# Shaping a Minibinder Against a Bacteroidales RNA-Binding Protein

The starting design is an 80-residue minibinder that rests two helices and neighboring loops against its target, an RNA-binding protein from Bacteroidales.

Target sequence: MELHIIDRIAIPSILPAENSFMDYNLKRSIIKKVGINKEDVEKYNIKEDAENKRTTWDINADRENPHVVDFTEQELAYLKSACEKLSDTPAPDYLWDTVEKIYAAAQATA

Starting design: SPRVRLAEAARIIVSRLAPYLPLFAMPAYEFQIQSLENSKSNRTLVDASEINDDLLEELLEEAKEEPYFLIDRIARRFLQ

Structure prediction before any mutation:
Amino acid sequence: MELHIIDRIAIPSILPAENSFMDYNLKRSIIKKVGINKEDVEKYNIKEDAENKRTTWDINADRENPHVVDFTEQELAYLKSACEKLSDTPAPDYLWDTVEKIYAAAQATA
Amino acid sequence: SPRVRLAEAARIIVSRLAPYLPLFAMPAYEFQIQSLENSKSNRTLVDASEINDDLLEELLEEAKEEPYFLIDRIARRFLQ
Repeated sequence: MELHIIDRIAIPSILPAENSFMDYNLKRSIIKKVGINKEDVEKYNIKEDAENKRTTWDINADRENPHVVDFTEQELAYLKSACEKLSDTPAPDYLWDTVEKIYAAAQATA
Repeated sequence: SPRVRLAEAARIIVSRLAPYLPLFAMPAYEFQIQSLENSKSNRTLVDASEINDDLLEELLEEAKEEPYFLIDRIARRFLQ
């Protein structure tokens, strides 16, 4: 599953704060795979403009260097469930692009 | 000292810590607080005096390591 920086911001933003112990472990594993880390700040030149409440990054580096992750079936089921809880909630279009990637991966069972 | 619901306590804490937290985590905080607001856990009342500098410092240190778990830790702190 190929993730761009926008996907890696979006996925953590849909995960609940209250989880069973098993789901908490899945959340932690997913965050470890997709979360923006210190190495990514340098790799993608991630900058935060607190005044305008904006995060920016190197679009060409992002396009050329997608982050490839492999989720387990259990992780995909957790992600799919989180996405299904959003279906009636208004959200920016980029979030639905990420949701479609998760649904496609969950269906493929790859 | 006034008492606030758990989700409002989380919102206050995020507001106070916002200058030190990564902006890319803010959508996660907003989503998780809204989720708490609609949860049975939001029946929990938090005394505003418990949102003190010692708690904020502890939460910030943990959020620097694991920014996406800030709301989880706030909930755990007051539900247990």

All structures and binding effects here are computed, and none has been tested by experiment.

At the start of binder helix 2, Leu23 and Phe24 form backbone hydrogen bonds with Glu48 in a target strand. Farther along, binder Ala28 and Phe31 meet target Ser13, and binder Gln32 hydrogen-bonds to the backbone of target Leu15. A binder loop lays Tyr68 and Phe69 against target Ile31. Nearby, binder Glu66 and Asp72 form salt bridges with target Arg28 and Lys27, respectively.

Each mutant is built from, and compared with, the working design, meaning the best design so far. Edits always refer to the binder.

## The loop and its neighboring helices

The modeled complex suggests that Glu66→Pro loosens binding relative to the starting design. Proline touches target Ile31 but gives up the loop's salt bridge to target Arg28. Binder Glu65 gains a bridge to target Lys38, which apparently does not make up for the lost pairing or the stiffer backbone.

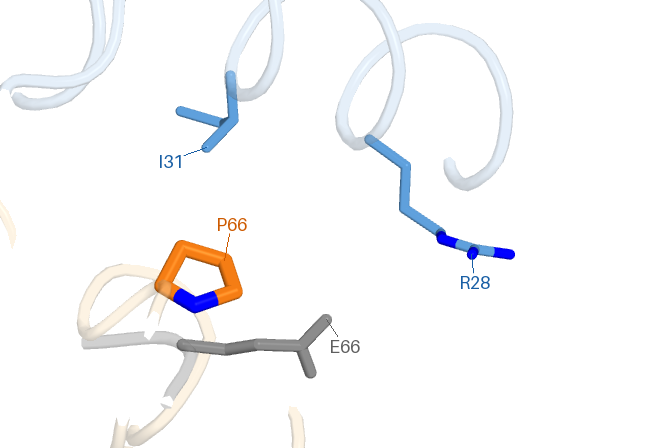
Glu66→Pro, with the old side chain in gray, the new one in orange, and target Arg28 and Ile31 in blue. Throughout, dashed lines are the polar contacts of just the one model drawn; some don't hold up in repeat predictions, and the text doesn't count them.

Pro27→Asn + Ala28→Tyr + Glu66→Gln produces much looser predicted binding. The mutant cannot be placed reliably on the target, so its contacts are unknown. Tyrosine may crowd target Ser13, where alanine fits, and neutral glutamine cannot form a salt bridge.

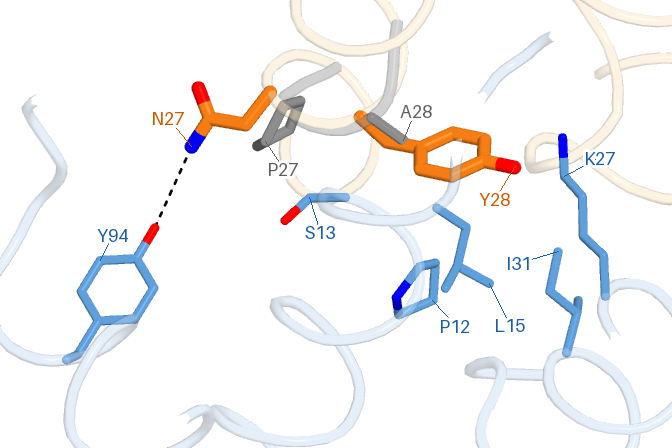
Ala28→Tyr and Pro27→Asn near target Pro12, Ser13 and Tyr94.

Predicted affinity after Phe31→Arg + Ala75→Met is improved. In helix 2, arginine keeps the ring's contacts with target Ser13 and Leu86 but not Ile14 and Leu15. In helix 4, methionine reaches target Ala17 and Glu18, where alanine has no lasting contact. Binder Tyr68 also gains a hydrogen bond to the backbone of target Ile36. Either edit could be responsible, and both enter the working design.

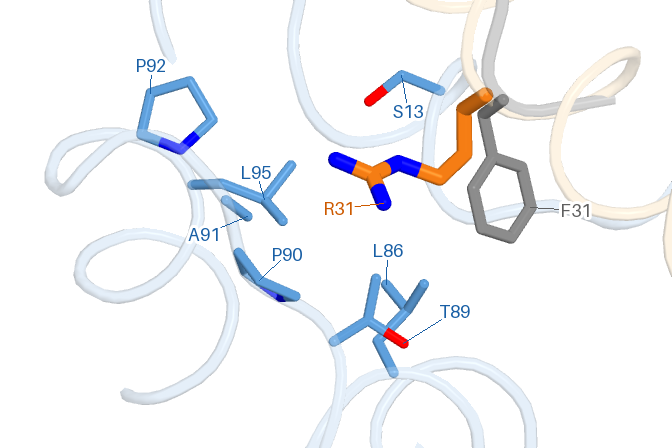
Phe31→Arg near target Ser13, Leu86 and Leu95.

Consider Leu23→Ala + Tyr68→Phe + Asp72→Ser, which is expected to weaken binding greatly. Alanine preserves the backbone bond to target Glu48. Phenylalanine, lacking a hydroxyl, loses the hydrogen bond to target Ile36, while serine loses the salt bridge to target Lys27. These polar losses are plausible causes, though their effects cannot be separated.

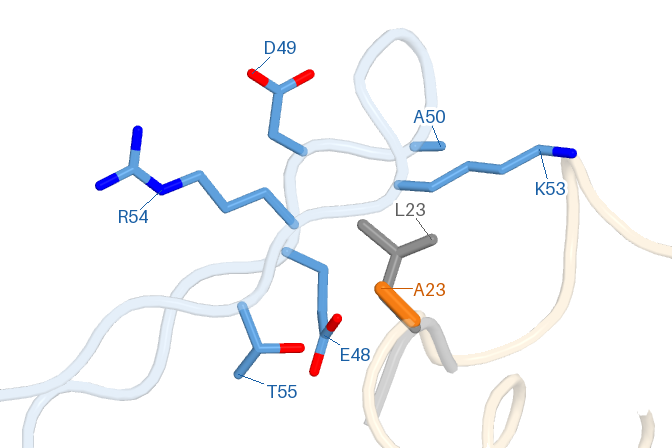
Leu23→Ala near target Glu48, Lys53 and Arg54.

Modeling suggests that Glu66→Pro + Ile71→Val + Met75→Gln loosens binding. The bridge to target Arg28 disappears again, the shorter valine no longer holds target Ala17, and glutamine touches Ala17 but not Glu18. Since the proline edit is unfavorable alone in the starting design, the helix 4 edits need not explain the decline.

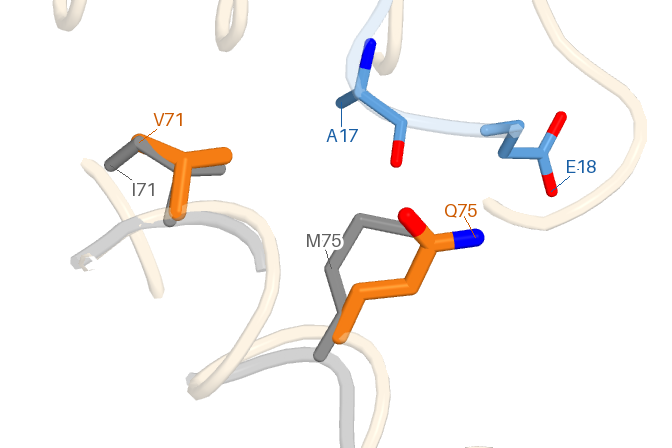
Met75→Gln and Ile71→Val beside target Ala17 and Glu18.

Arg31→Lys + Tyr68→Thr yields far looser computed binding, with no dependable arrangement of the complex. Lysine conserves the positive charge, whereas threonine is much smaller than the ring that spans target Pro12, Ile31 and Gly35. Chemistry makes the missing ring the likelier cause, but that is an inference.

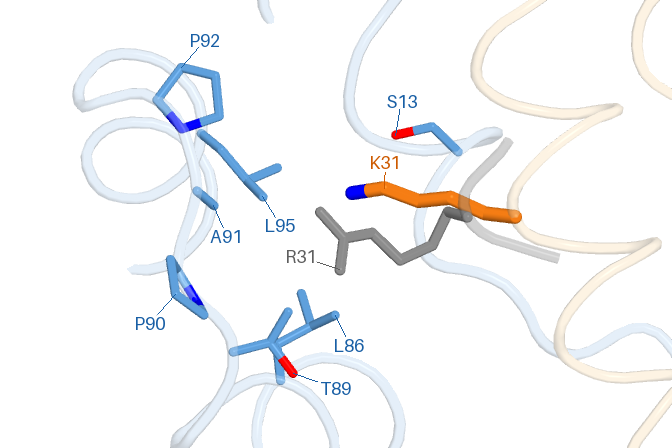
Arg31→Lys near target Ser13, Leu86 and Leu95.

Expected affinity after Ala28→Leu + Gln32→Phe + Met75→Arg is sharply reduced. The binder's placement is too uncertain to show new contacts. Leucine may be too large beside target Pro12 and Ser13, and a phenyl ring cannot replace glutamine's hydrogen bond to target Leu15.

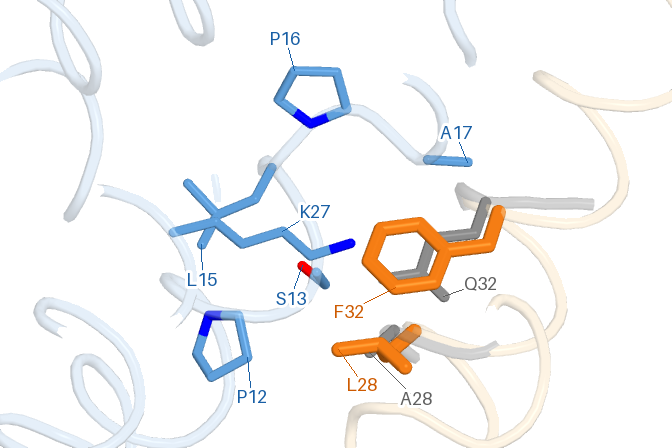
Gln32→Phe and Ala28→Leu near target Pro12, Ser13, Leu15 and Ala17.

## Helix 2 and the contacts beside it

Consider Pro22→Met + Leu23→Arg, which is predicted to worsen binding. Methionine, just before helix 2, finds no stable partner, while arginine keeps leucine's contacts with target Glu48 and Lys53. The cost may be indirect: binder Phe24 loses its backbone bond to target Glu48, and binder Gln32 and Ile71 let go of target Leu15 and Ala17, respectively.

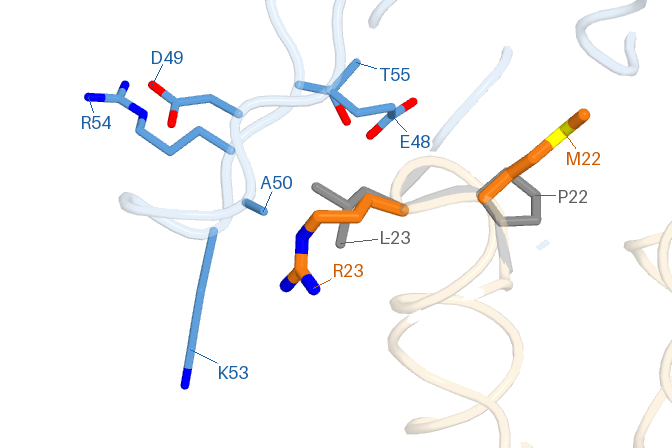
Leu23→Arg and Pro22→Met near target Glu48 and Lys53.

The modeled complex indicates that Pro27→Ile + Glu66→Asp loosens binding. Isoleucine settles against target Ser13, which proline only grazes, and aspartate retains the bridge to target Arg28. These local contacts do not explain the result. A shifted fit might, since contacts with target Leu86, Leu15 and Ala17 are lost elsewhere.

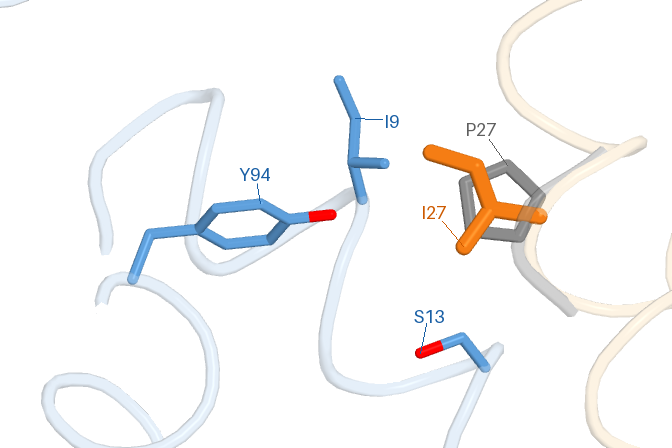
Pro27→Ile near target Ile9, Ser13 and Tyr94.

Ala28→Val + Asp72→Pro produces much weaker predicted binding. Valine meets target Pro12 and Ser13 as alanine does, but proline forfeits the bridge to target Lys27 and only skims Ala17. Proline also lacks a backbone amide hydrogen and may disturb helix 4, although valine's branching could contribute too.

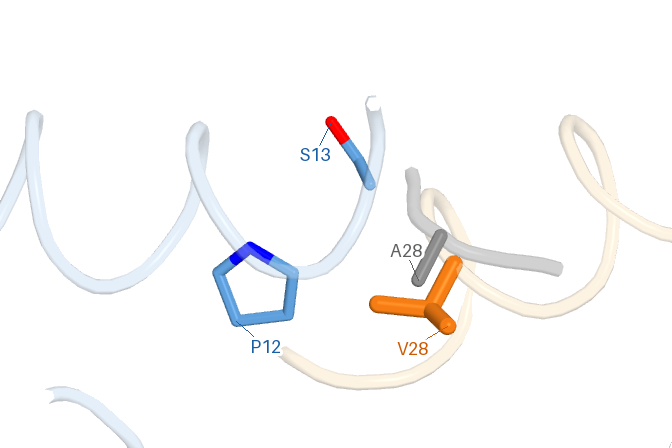
Ala28→Val beside target Pro12 and Ser13.

Computed affinity after Pro27→Lys + Arg31→Met + Asp72→Ala is greatly reduced. Lysine hardly reaches target Ser13, methionine keeps Ser13 but loses target Leu86, and alanine makes no lasting contact. Every mutant so far that removes the acid at binder position 72 fares much worse, though always alongside other edits.

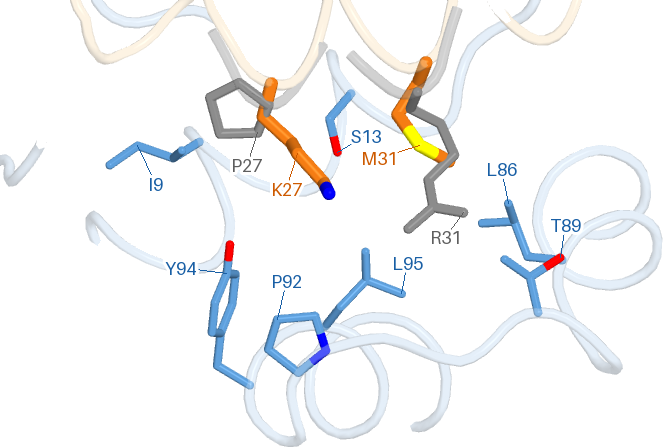
Arg31→Met and Pro27→Lys near target Ser13, Leu86 and Tyr94.

Take Gln32→Asp + Tyr68→Ala, which is expected to worsen binding severely. Aspartate still touches target Ala17 but lacks glutamine's donor group, and the bond to target Leu15 disappears. Alanine retains only target Ile31 from tyrosine's broad footprint. Both edits remove bonds to the target backbone, which may help hold the binder in register.

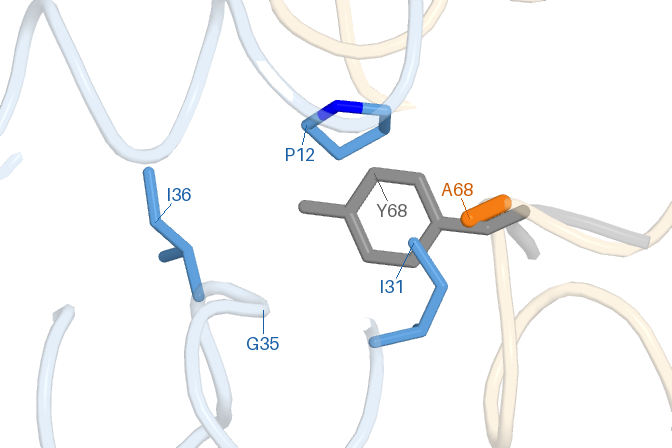
Tyr68→Ala near target Pro12, Ile31, Gly35 and Ile36.

Modeling suggests that Pro27→Leu + Tyr68→Arg loosens binding greatly, and no trustworthy placement emerges. Arginine substitutes a flexible, charged chain for a ring lying on the nonpolar target residues Pro12 and Ile31. That seems a poor match, although the helix 2 edit may share the blame.

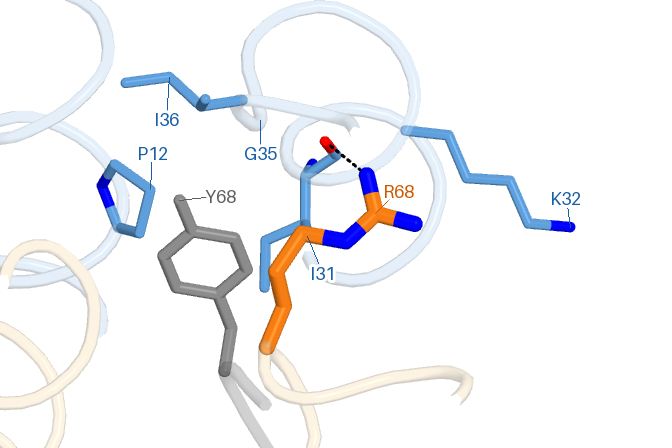
Tyr68→Arg near target Pro12, Ile31, Lys32 and Ile36.

## The edge of the target strand

Leu23→Gln + Phe24→Tyr + Leu36→Ile produces tighter predicted binding. Glutamine keeps the backbone bond to target Glu48 and leans on Ala50 instead of Lys53. Tyrosine preserves the contacts with target Ile9, Ile36 and Glu48 and adds a backbone hydrogen bond with target Thr55. Binder position 36 has no persistent contact before or after, so the gain probably arises along the strand. All three edits join the working design.

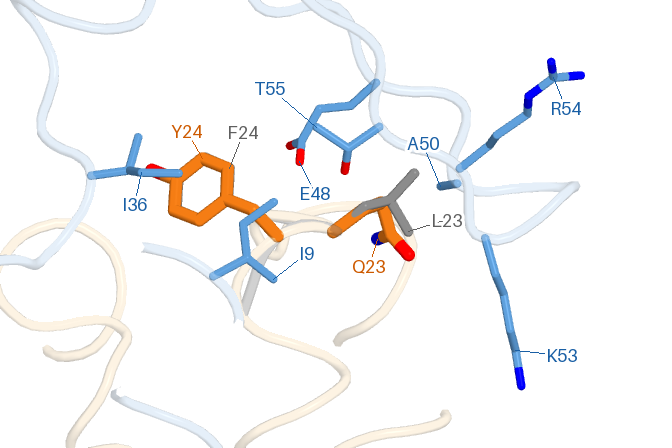
Leu23→Gln and Phe24→Tyr near target Ile9, Glu48, Ala50 and Thr55.

Modeled affinity after Tyr24→Arg is improved. Arginine still lies against target Ile9 and Ile36, keeps the backbone bonds, and adds a salt bridge to target Glu48. The site appears to suit a side chain with a nonpolar stem and a positive tip. Elsewhere, binder Tyr68 gains a backbone bond with target Lys27, while binder Arg31 leaves target Leu86. The edit is carried forward.

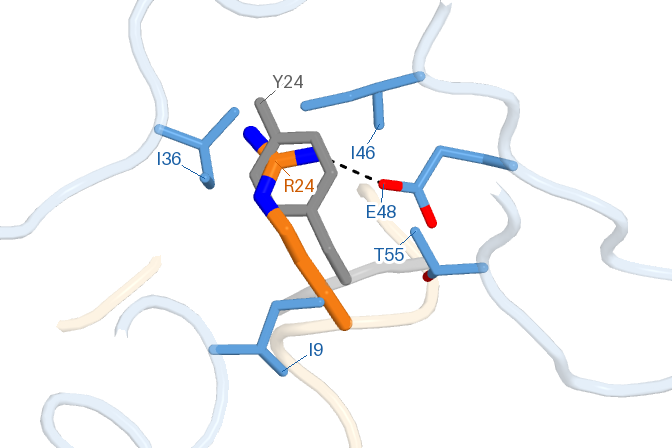
Tyr24→Arg among target Ile9, Ile36, Glu48 and Thr55.

## Across helices 4, 1 and 2

Consider Asp72→Glu, which is expected to leave binding about the same. The longer acid still touches target Ala17 and pairs with target Lys27, although binder Met75 slips off Ala17. Charge seems to matter more than exact length here. The working design keeps aspartate.

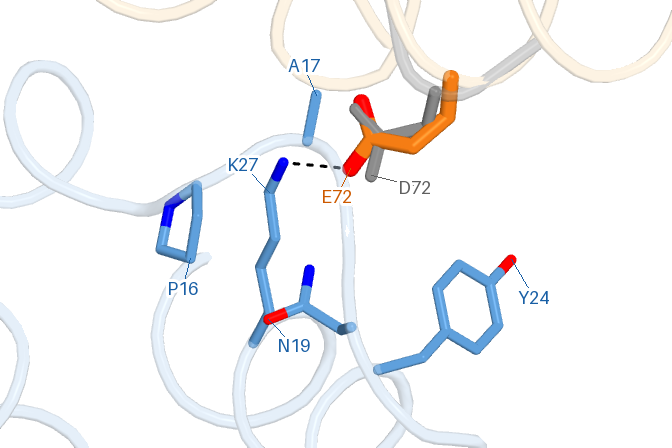
Asp72→Glu near target Ala17 and Lys27.

The modeled complex suggests that Tyr20→Ser does not appreciably change binding. Neither side chain engages the target from this helix 1 position. Binder Arg31 gains a bond to the backbone of target Ser13, while binder Arg24 loses its bond to target Thr55. The edit is not retained.

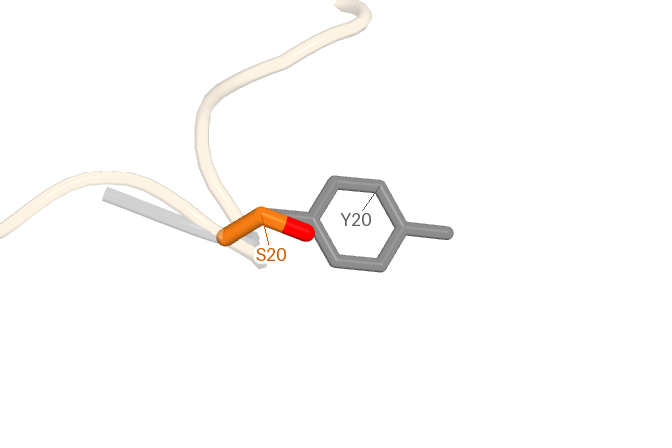
Tyr20→Ser, with no target residue close enough to be drawn.

Ala28→Ser + Arg31→Ser + Gln32→Arg gives far looser predicted binding. Hydrogen bonds to the target backbone form at Pro12 and Ser13 and persist at Leu15, but the new arginine sits near the positive charge of target Lys27. Binder Ile71 and Asp72 also lose contact with target Ala17. Repulsion and poorer packing may outweigh the added bonds.

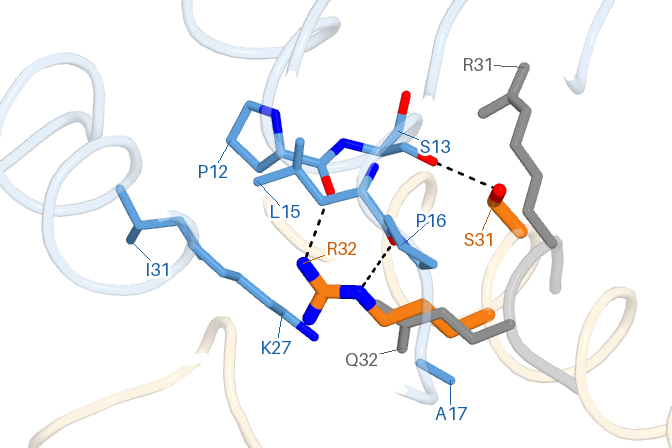
Gln32→Arg and Arg31→Ser near target Pro12, Ser13, Leu15 and Lys27.

Predicted affinity after Gln23→Tyr + Arg24→Phe + Met75→Arg is greatly reduced. Tyrosine adds a bond to the backbone of target Lys53, and binder Arg75 pairs with target Glu18, yet phenylalanine surrenders the salt bridge to target Glu48. That loss fits the earlier benefit of arginine at position 24, but it may not explain so large a decline.

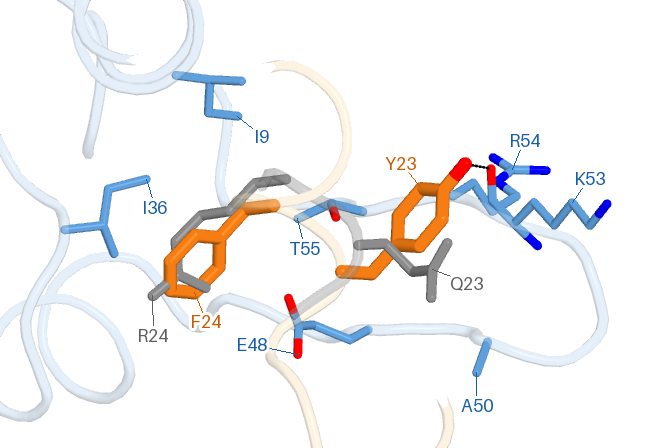
Arg24→Phe and Gln23→Tyr near target Ile9, Ile36, Glu48 and Lys53.

## The interface as a whole

The best design carries Leu23→Gln + Phe24→Arg + Phe31→Arg + Leu36→Ile + Ala75→Met. It is predicted to bind far better than the starting design, and its interface is modeled with confidence.

Final design: SPRVRLAEAARIIVSRLAPYLPQRAMPAYERQIQSIENSKSNRTLVDASEINDDLLEELLEEAKEEPYFLIDRIMRRFLQ

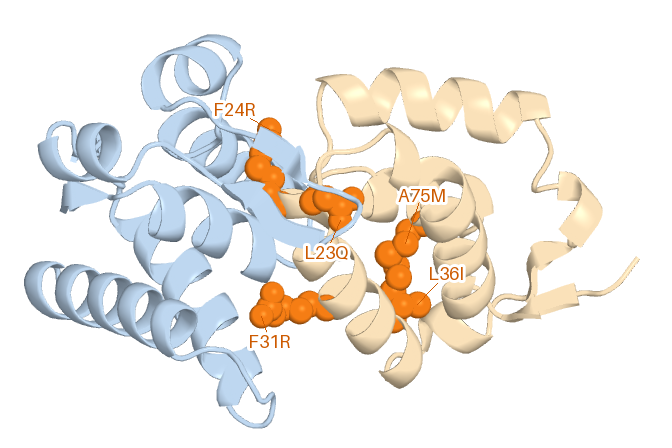
The final complex, with the target in pale blue, the binder in pale orange, and side chains that differ from the start as orange spheres.

The predictions favor a binder that makes backbone hydrogen bonds to the target strand through positions 23 and 24. Arginine at 24 has the clearest support, covering target Ile9 and Ile36 while pairing with Glu48. Binder Gln23, Arg31 and Met75, which meet target Ala50, Ser13 and Ala17, respectively, are favored only as parts of combined edits.

Elsewhere, the favored binder keeps proline at 27, a small alanine at 28, and a neutral hydrogen-bond donor at 32 for target Leu15. Its aromatic Tyr68 and Phe69 cover target Ile31, although Phe69 is never varied, and its Ile71 rests against target Ala17. Acids at binder positions 66 and 72 complement target Arg28 and Lys27, with either aspartate or glutamate serving at 72.

Mostly on the evidence of combined edits, the predictions argue against removing those acids, replacing binder Tyr68, enlarging position 28, or placing a charge at 32. They favor adding contacts while these anchors stay in place.